# Designing a minibinder for a Roseovarius polyketide cyclase

A tryptophan on a target helix, with arginines nearby, marks this site on a Roseovarius protein of the polyketide cyclase/dehydrase and lipid transport family.

Target sequence, possibly a single domain: MKFRNKVDVSAPIDVVFMEVSDFPAIEKRAAKRGYDVQRLDVLREPGPGMVWDVSFEFRNNMREMEVELVELNAPDKMCVVSRSSSFAGSMIVDFLALSRTQTRVSLELELKAQNLTARLMLQSIKLMRSNLMNKLEGRMKGWARQIENSYRMSDVS

Starting binder: MVLSHEEVIRVRRREARRQQRERRAALKAAGLKPPKPNLDPSPENVPGGAYGLFEGFLDILASL

The predicted pose of the binder on its target:
């Protein structure tokens, strides 16, 4: 199952890409939102092979997944994959400079079932596809607005 | 003597999951509930400065 969306961000491509690749800040934000995030790699520089263990509670059960950065090609592309007992996922993020001050961010999410029960759940999720797409769109717009606000504030200095 | 990247990940995964179990057990023993992700933010209520694409990806996967 694949989800695709895009958003235009009124900020330079390097600024937008840096927001996606600020992994320490991402880790802190995820922790504040209730994810238990621990880095598993010992790489000195950001790049492919960075791995996070992510744990959280959902419906009174502990859930665990692992996220791996598999591509970081500044400023054009980032790709992460995830693995859990039920699902494997991927997120491909592409960046296109529309101008010096405007960037198009294109996102592709893919979700694959890892077992028979997850395949049945995917069939039910297909009925909710428009709701998931609406959530994705809203989050991308909110994210874009945050980057634009941060860029305007930092550009004053 | 020198662990490969994959061996490091394997060892650290085991340790991370042990520590997570210990933290949850401590919360339970204290009568506390672990924090839960907020999986349904509205566009108007997106937290200031906090909502990156990576977190959105986590939230979608977590809601399954």

The binder's first helix lies across the target's strands, and a long loop leads to a second helix among largely nonpolar side chains. All structures and outcomes here, however plausible, are computed rather than measured. Each design is made from the best design so far, and its changes carry forward only if it is favored.

## The connecting loop

What does Asp40Gly/Tyr51Ile do? The binder's Asp40 grazes the target's Lys135 and Arg139, while Tyr51 lies against Arg33 and Arg139, hydrogen bonding to Arg33. The calculation sees little difference. The binder shifts, Gly40 has no lasting partner, and Ile51 meets the target's Ile125, perhaps trading one useful contact for another.

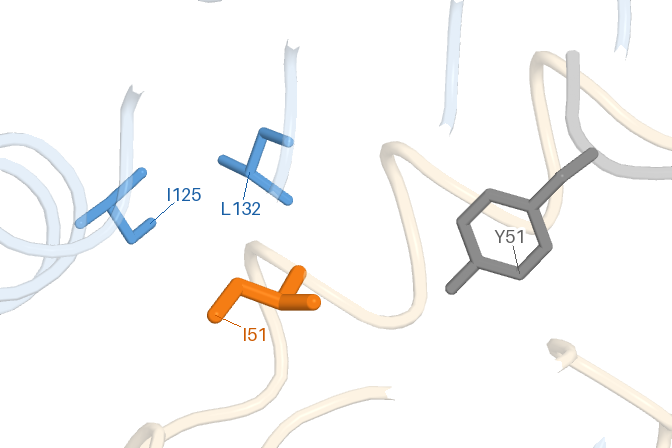
Tyr51Ile near target Ile125 and Leu132, with the old binder overlaid on the new pose, the old side chain gray, the new orange and target residues blue. These views use one predicted model apiece and draw its polar contacts as dashes; some don't hold up in repeat predictions, and the text doesn't count them.

How about Asn38Tyr/Tyr51Asp, where both old residues hydrogen bond to the target's Arg33? Predicted binding is about the same. Tyr38 only brushes that arginine, but Asp51 forms a salt bridge with it and touches Arg29, which may compensate.

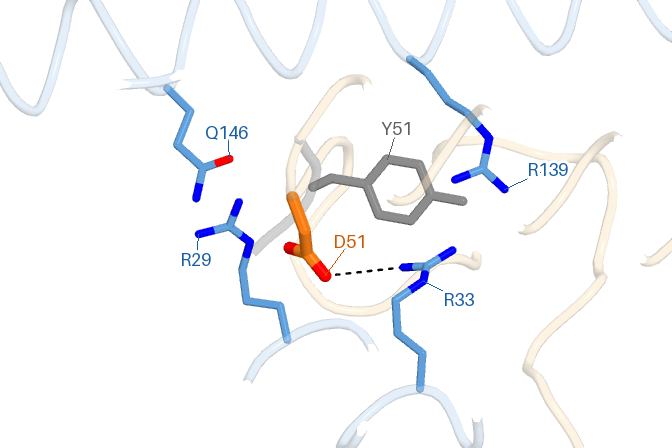
Tyr51Asp with target Arg29, Arg33, Arg139 and Gln146.

## The second helix and its surroundings

What follows from Glu55Asp/Gly56Leu? Glu55 rests on the target's Ile26 and Ala30 and pairs with Arg29, while Gly56 scarcely reaches Arg139. The design is predicted to bind better, and both changes stay. Asp55 bridges the target's Arg29 and Arg33, and Leu56 covers Leu136 and Arg139. Either the charge pairing or the added nonpolar surface could be responsible.

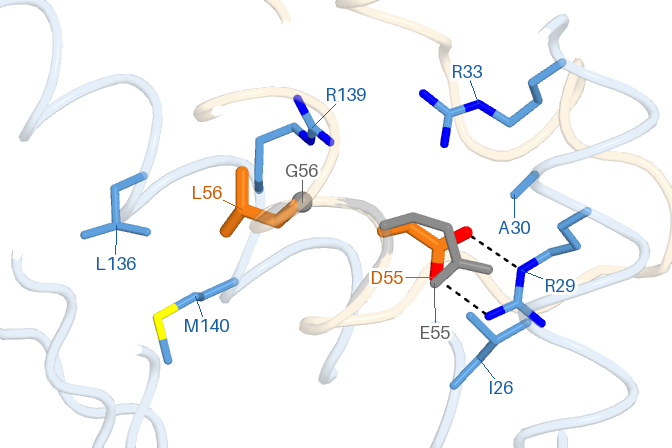
Glu55Asp/Gly56Leu with target Arg29, Arg33, Leu136 and Arg139.

And Asp40Glu/Leu58Asp? Asp40 now pairs with the target's Lys135 and Arg139, and Leu58 sits against Tyr35. The calculation disfavors this design. Asp58 bonds to the target's Arg33 and Tyr35, but the binder moves and Glu40 holds no partner. The new bonds probably fail to repay the lost salt bridges and packing.

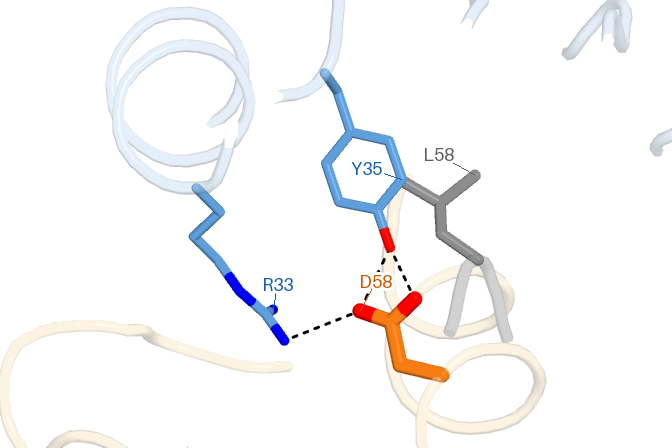
Leu58Asp with target Arg33 and Tyr35, the old binder overlaid on the new pose.

Does Arg12Asn/Leu64Phe matter? Arg12, in the first helix, bonds to the backbone of the target's Arg39 and Leu40, and the terminal Leu64 touches Phe87, Leu111 and Ile125. The prediction hardly moves. Asn12 retains the Leu40 bond and Phe64 keeps the same nonpolar neighbors, which seem to accept either large side chain.

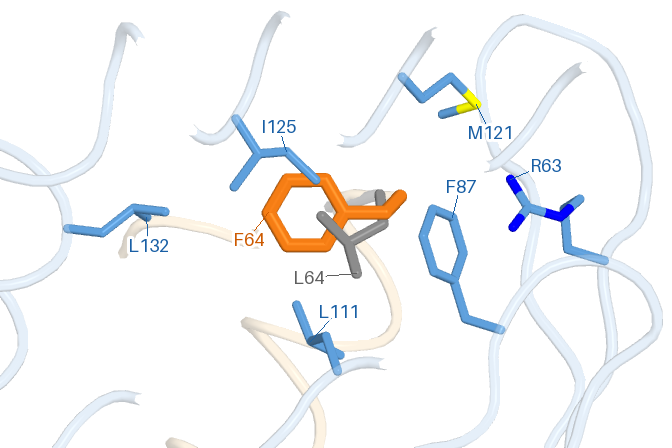
Leu64Phe with target Phe87, Leu111 and Ile125.

What happens with Pro37Leu/Phe54Asn? The loop's Pro37 contacts the target's Tyr35 and Phe56, and Phe54 nestles among Phe23, Ile26, Trp52, Val67 and Val80. This pair is favored by the calculation and carried forward. Leu37 adds contact with the target's Gly34, and Asn54 hydrogen bonds to the backbone of Val20. The binder's Leu53 also gains target Val20 and Met91, so removing the ring may let the helix settle differently, though neither change is tested alone.

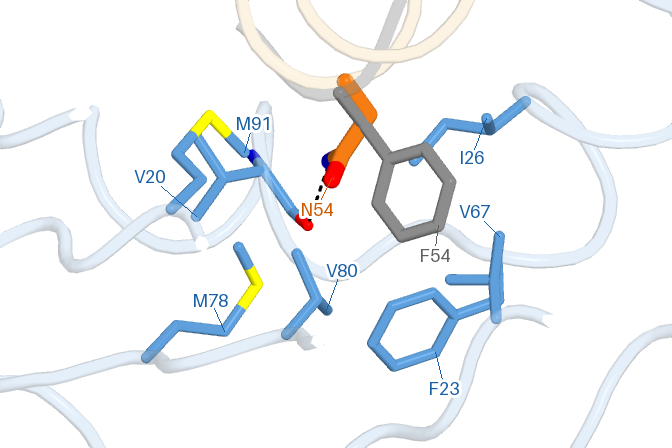
Phe54Asn with target Val20, Phe23, Ile26, Val67 and Val80.

Next, how does Arg13His/Leu53Trp fare? Arg13 pairs with the target's Glu66, and Leu53 sits among Val20, Met91, Val93 and Trp143. It is predicted to bind far worse. His13 swaps the salt bridge for a hydrogen bond to the target's Asp53, and Trp53 finds no stable contact. Tryptophan is plausibly too bulky for the pocket, although the lost charge may contribute.

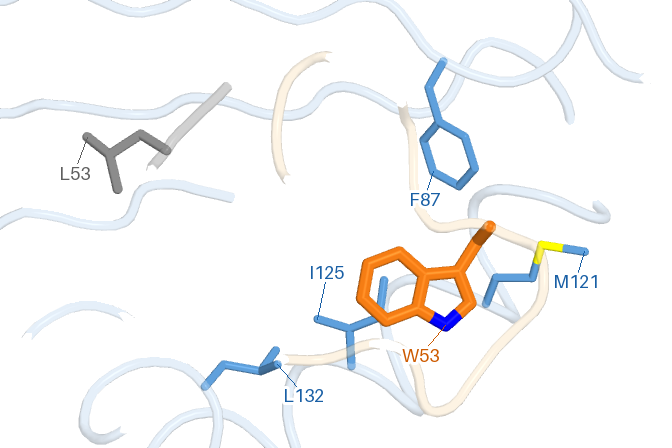
Leu53Trp with target Phe87, Met121, Ile125 and Leu132, the old binder overlaid on the new pose.

What of Ala16Leu/Asp55Asn? Ala16 skims the target's Gln38, Leu40 and Asp53, while the binder's Asp55 bridges Arg29 and Arg33. The design is disfavored. Leu16 presses on the target's Gln38 and Asp53, and neutral Asn55 loses the salt bridges. This suggests the arginines prefer an acid, though leucine beside polar groups could also cost something.

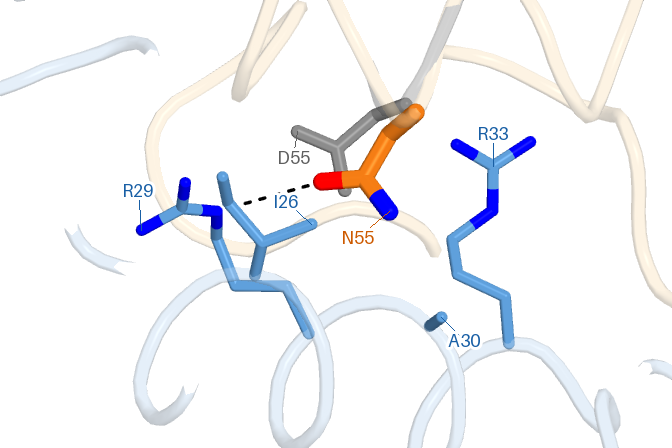
Asp55Asn with target Ile26, Arg29, Ala30 and Arg33.

## The first helix and the loop

What does Gln20His/Ala50Gly bring? Gln20 hydrogen bonds to the target's Asp53 and Ser55, and Ala50 touches Arg29. Predicted binding stays level. His20 bonds to the target's Asp36 and rests on Ser55 and Met62, while Gly50's backbone bonds to Arg29. The binder's Arg24 gains a salt bridge as Arg17 loses one, so the exchanges may cancel.

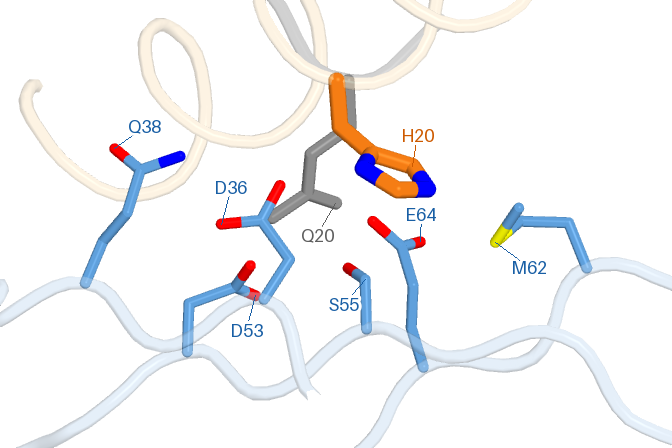
Gln20His with target Asp36, Asp53, Ser55 and Met62.

Is Gln19Ala/Gln20His any different, given that Gln19 only brushes the target's Gln38? Again the calculation has no clear preference. His20 finds the same partners, and Ala19 has none, consistent with a peripheral role for position 19.

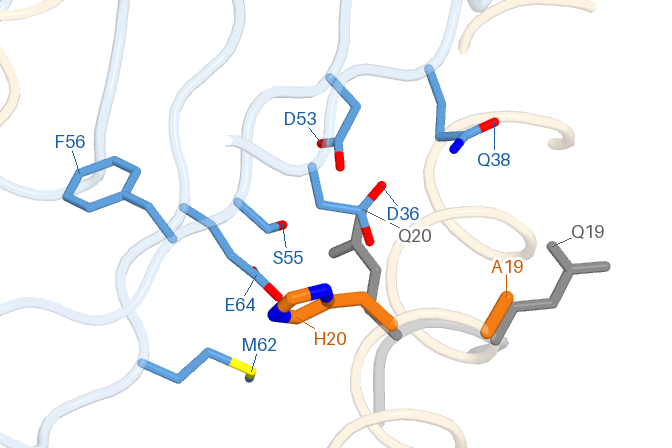
Gln19Ala/Gln20His with target Asp36, Gln38, Ser55 and Met62.

How does Ala16Lys/Leu37Lys/Asn45His turn out? Ala16 lies near the target's Asp53, Leu37 covers Gly34, Tyr35 and Phe56, and Asn45 grazes Arg33. The trio is predicted to bind worse. Lys16 pairs with the target's Asp36 and Asp53, but the binder's Arg17 loses its bridge to Asp53, suggesting competition. Lys37 keeps its neighbors while bringing charge to aromatic rings, and His45 makes no lasting contact.

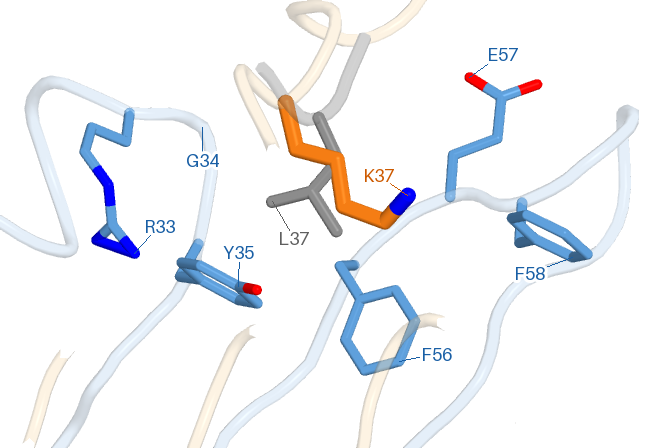
Leu37Lys with target Gly34, Tyr35 and Phe56.

## Along the second helix

What results from Arg24Asn/Asp55Ala/Leu61Phe? Arg24 leans on the target's Met62, Asp55 pairs with Arg29 and Arg33, and Leu61 touches Met65. The calculation disfavors the combination. Phe61 reaches the target's Phe87 and Leu111, but Asn24 hardly meets Met62 and Ala55 loses contact. As with Asp55Asn, the missing acid is a likely contributor.

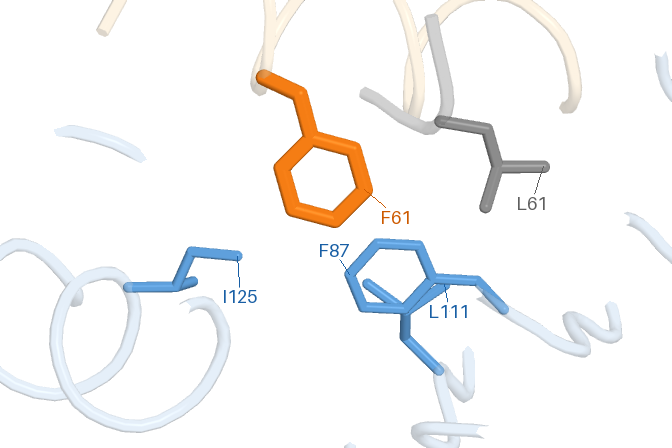
Leu61Phe with target Phe87, Leu111 and Ile125, the old binder overlaid on the new pose.

And Ala50Ile/Asp59Ser? Ala50 contacts the target's Arg29, while Asp59 pairs with Arg33 and hydrogen bonds to Tyr35. Much worse binding is predicted. The binder shifts, Ile50 enters among the target's Trp52, Val67, Val80 and Met91, and Ser59 loses the aspartate's bonds. With the binder's Leu53 also leaving target Val20 and Val93, the new packing appears to displace the helix.

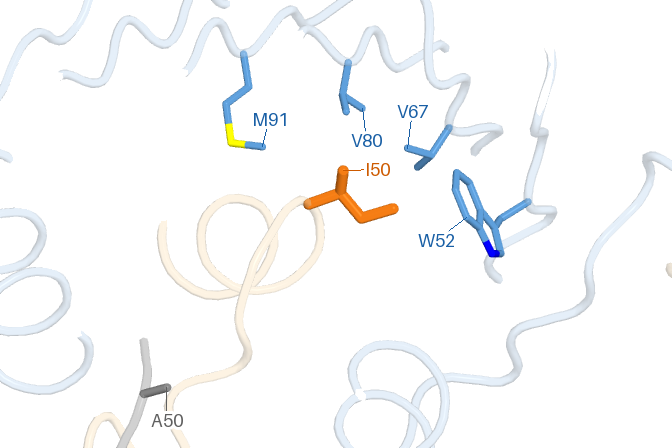
Ala50Ile with target Trp52, Val67, Val80 and Met91, the old binder overlaid on the new pose.

What does Gln19Asn/Asn45Asp/Phe57Tyr do? Gln19 and Asn45 skim the target's Gln38 and Arg33, respectively, whereas Phe57 lies against Val80, Ser82, Met91 and Leu109. The calculation rates it about even. Asn19 and Asp45 contribute little contact. Tyr57 keeps most of the packing and bonds to the target's Ser82 and the backbone of Gly89 and Ser90, perhaps just repaying the burial of its hydroxyl.

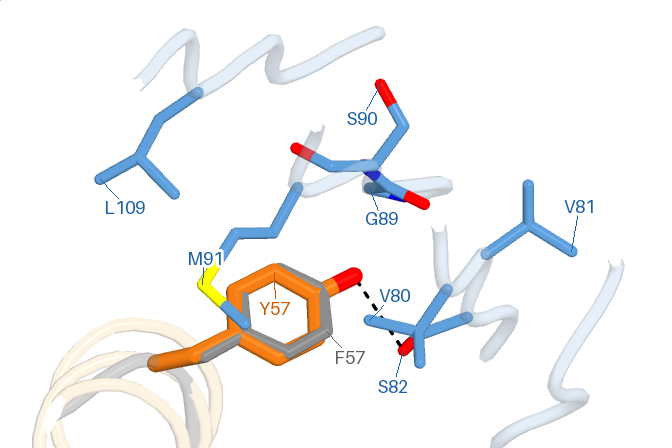
Phe57Tyr with target Val80, Ser82, Gly89, Ser90, Met91 and Leu109.

How about Arg17His/Leu53Ile? Arg17 pairs with the target's Asp53, Glu64 and Glu66, and the binder's Leu53 occupies the pocket by Trp143. Predicted binding is essentially unchanged. His17 hydrogen bonds to the target's Asp53 and Glu64, and Ile53 keeps leucine's neighbors, supporting the idea that this pocket selects by size.

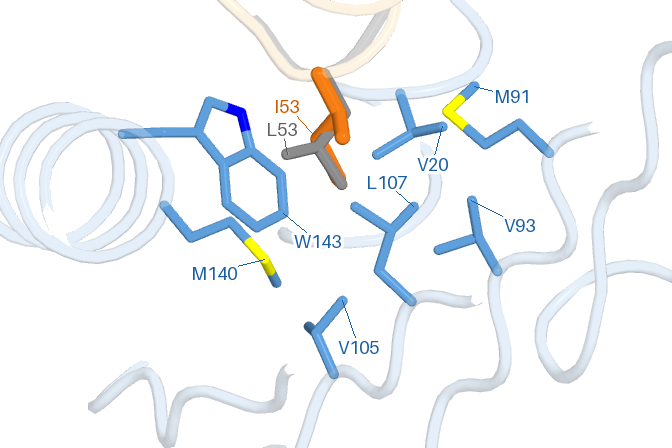
Leu53Ile with target Val20, Met91, Val93 and Trp143.

## Across the target's strands

What comes of His5Tyr/Val8Trp/Ala16Asn? His5 touches the target's Leu43 and bonds to Gly49's backbone, Val8 contacts Val42, and Ala16 lies near Gln38 and Asp53. The design is strongly disfavored by the calculation. Asn16 bonds to the target's Asp53 and Tyr5 keeps the Gly49 bond, but Tyr5 leaves Leu43 and Trp8 scarcely meets Val42. The larger rings may keep the helix from lying close.

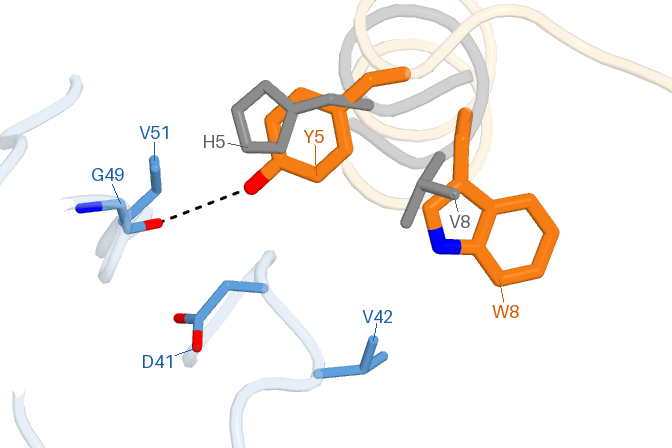
His5Tyr/Val8Trp with target Asp41, Val42, Gly49 and Val51, the old binder overlaid on the new pose.

What about Gln20His/Ser42Asn/Ala50Gly? Gln20 bonds to the target's Asp53 and Ser55, Ser42 has no regular partner, and Ala50 touches Arg29. This design is predicted to bind better, and its changes are kept. His20 again bonds to the target's Asp36, and Gly50's backbone now bonds to Arg33. Only Ser42Asn separates it from the earlier, neutral Gln20His/Ala50Gly, yet Asn42 makes no steady contact, so the contacts leave the gain unexplained.

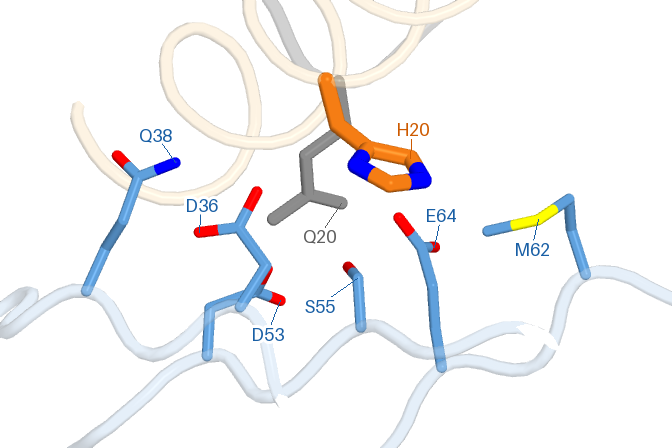
Gln20His with target Asp36, Asp53, Ser55 and Met62.

## The whole interface

That design is the best overall, carrying Gln20His/Pro37Leu/Ser42Asn/Ala50Gly/Phe54Asn/Glu55Asp/Gly56Leu. It is predicted to bind far better than the start, with a confidently modelled interface.

Final binder: MVLSHEEVIRVRRREARRQHRERRAALKAAGLKPPKLNLDPNPENVPGGGYGLNDLFLDILASL

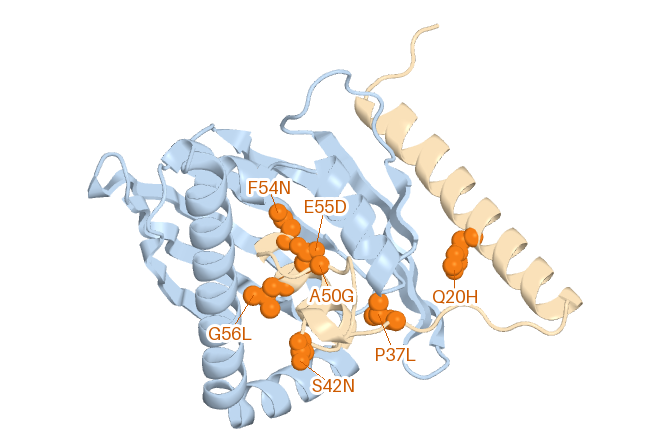
The final complex, with the target pale blue, the binder pale orange and side chains that differ from the start as orange spheres.

The predictions favor a second helix with nonpolar side chains sized to their pockets: leucine or isoleucine at binder position 53 by the target's Trp143, phenylalanine or tyrosine at 57 by Met91, and leucine or phenylalanine at 64 by Phe87. Leucines at 37 and 58 cover the target's Tyr35, another at 56 covers Leu136, and asparagine at 54 reaches the backbone of Val20. Aspartates at 55 and 59 complement the target's Arg29, Arg33 and Arg139.

On the first helix, the predictions favor keeping His5 and Val8 against the target's Leu43 and Val42, with basic or hydrogen-bonding side chains at 13, 17 and 20 facing its acidic strands. Disfavored designs carry tryptophan at 8 or 53, larger residues at 16 or 50, charge at 37 or 58, or no acid at 55 or 59. These are worth avoiding, though each came with other changes and none is isolated as the cause.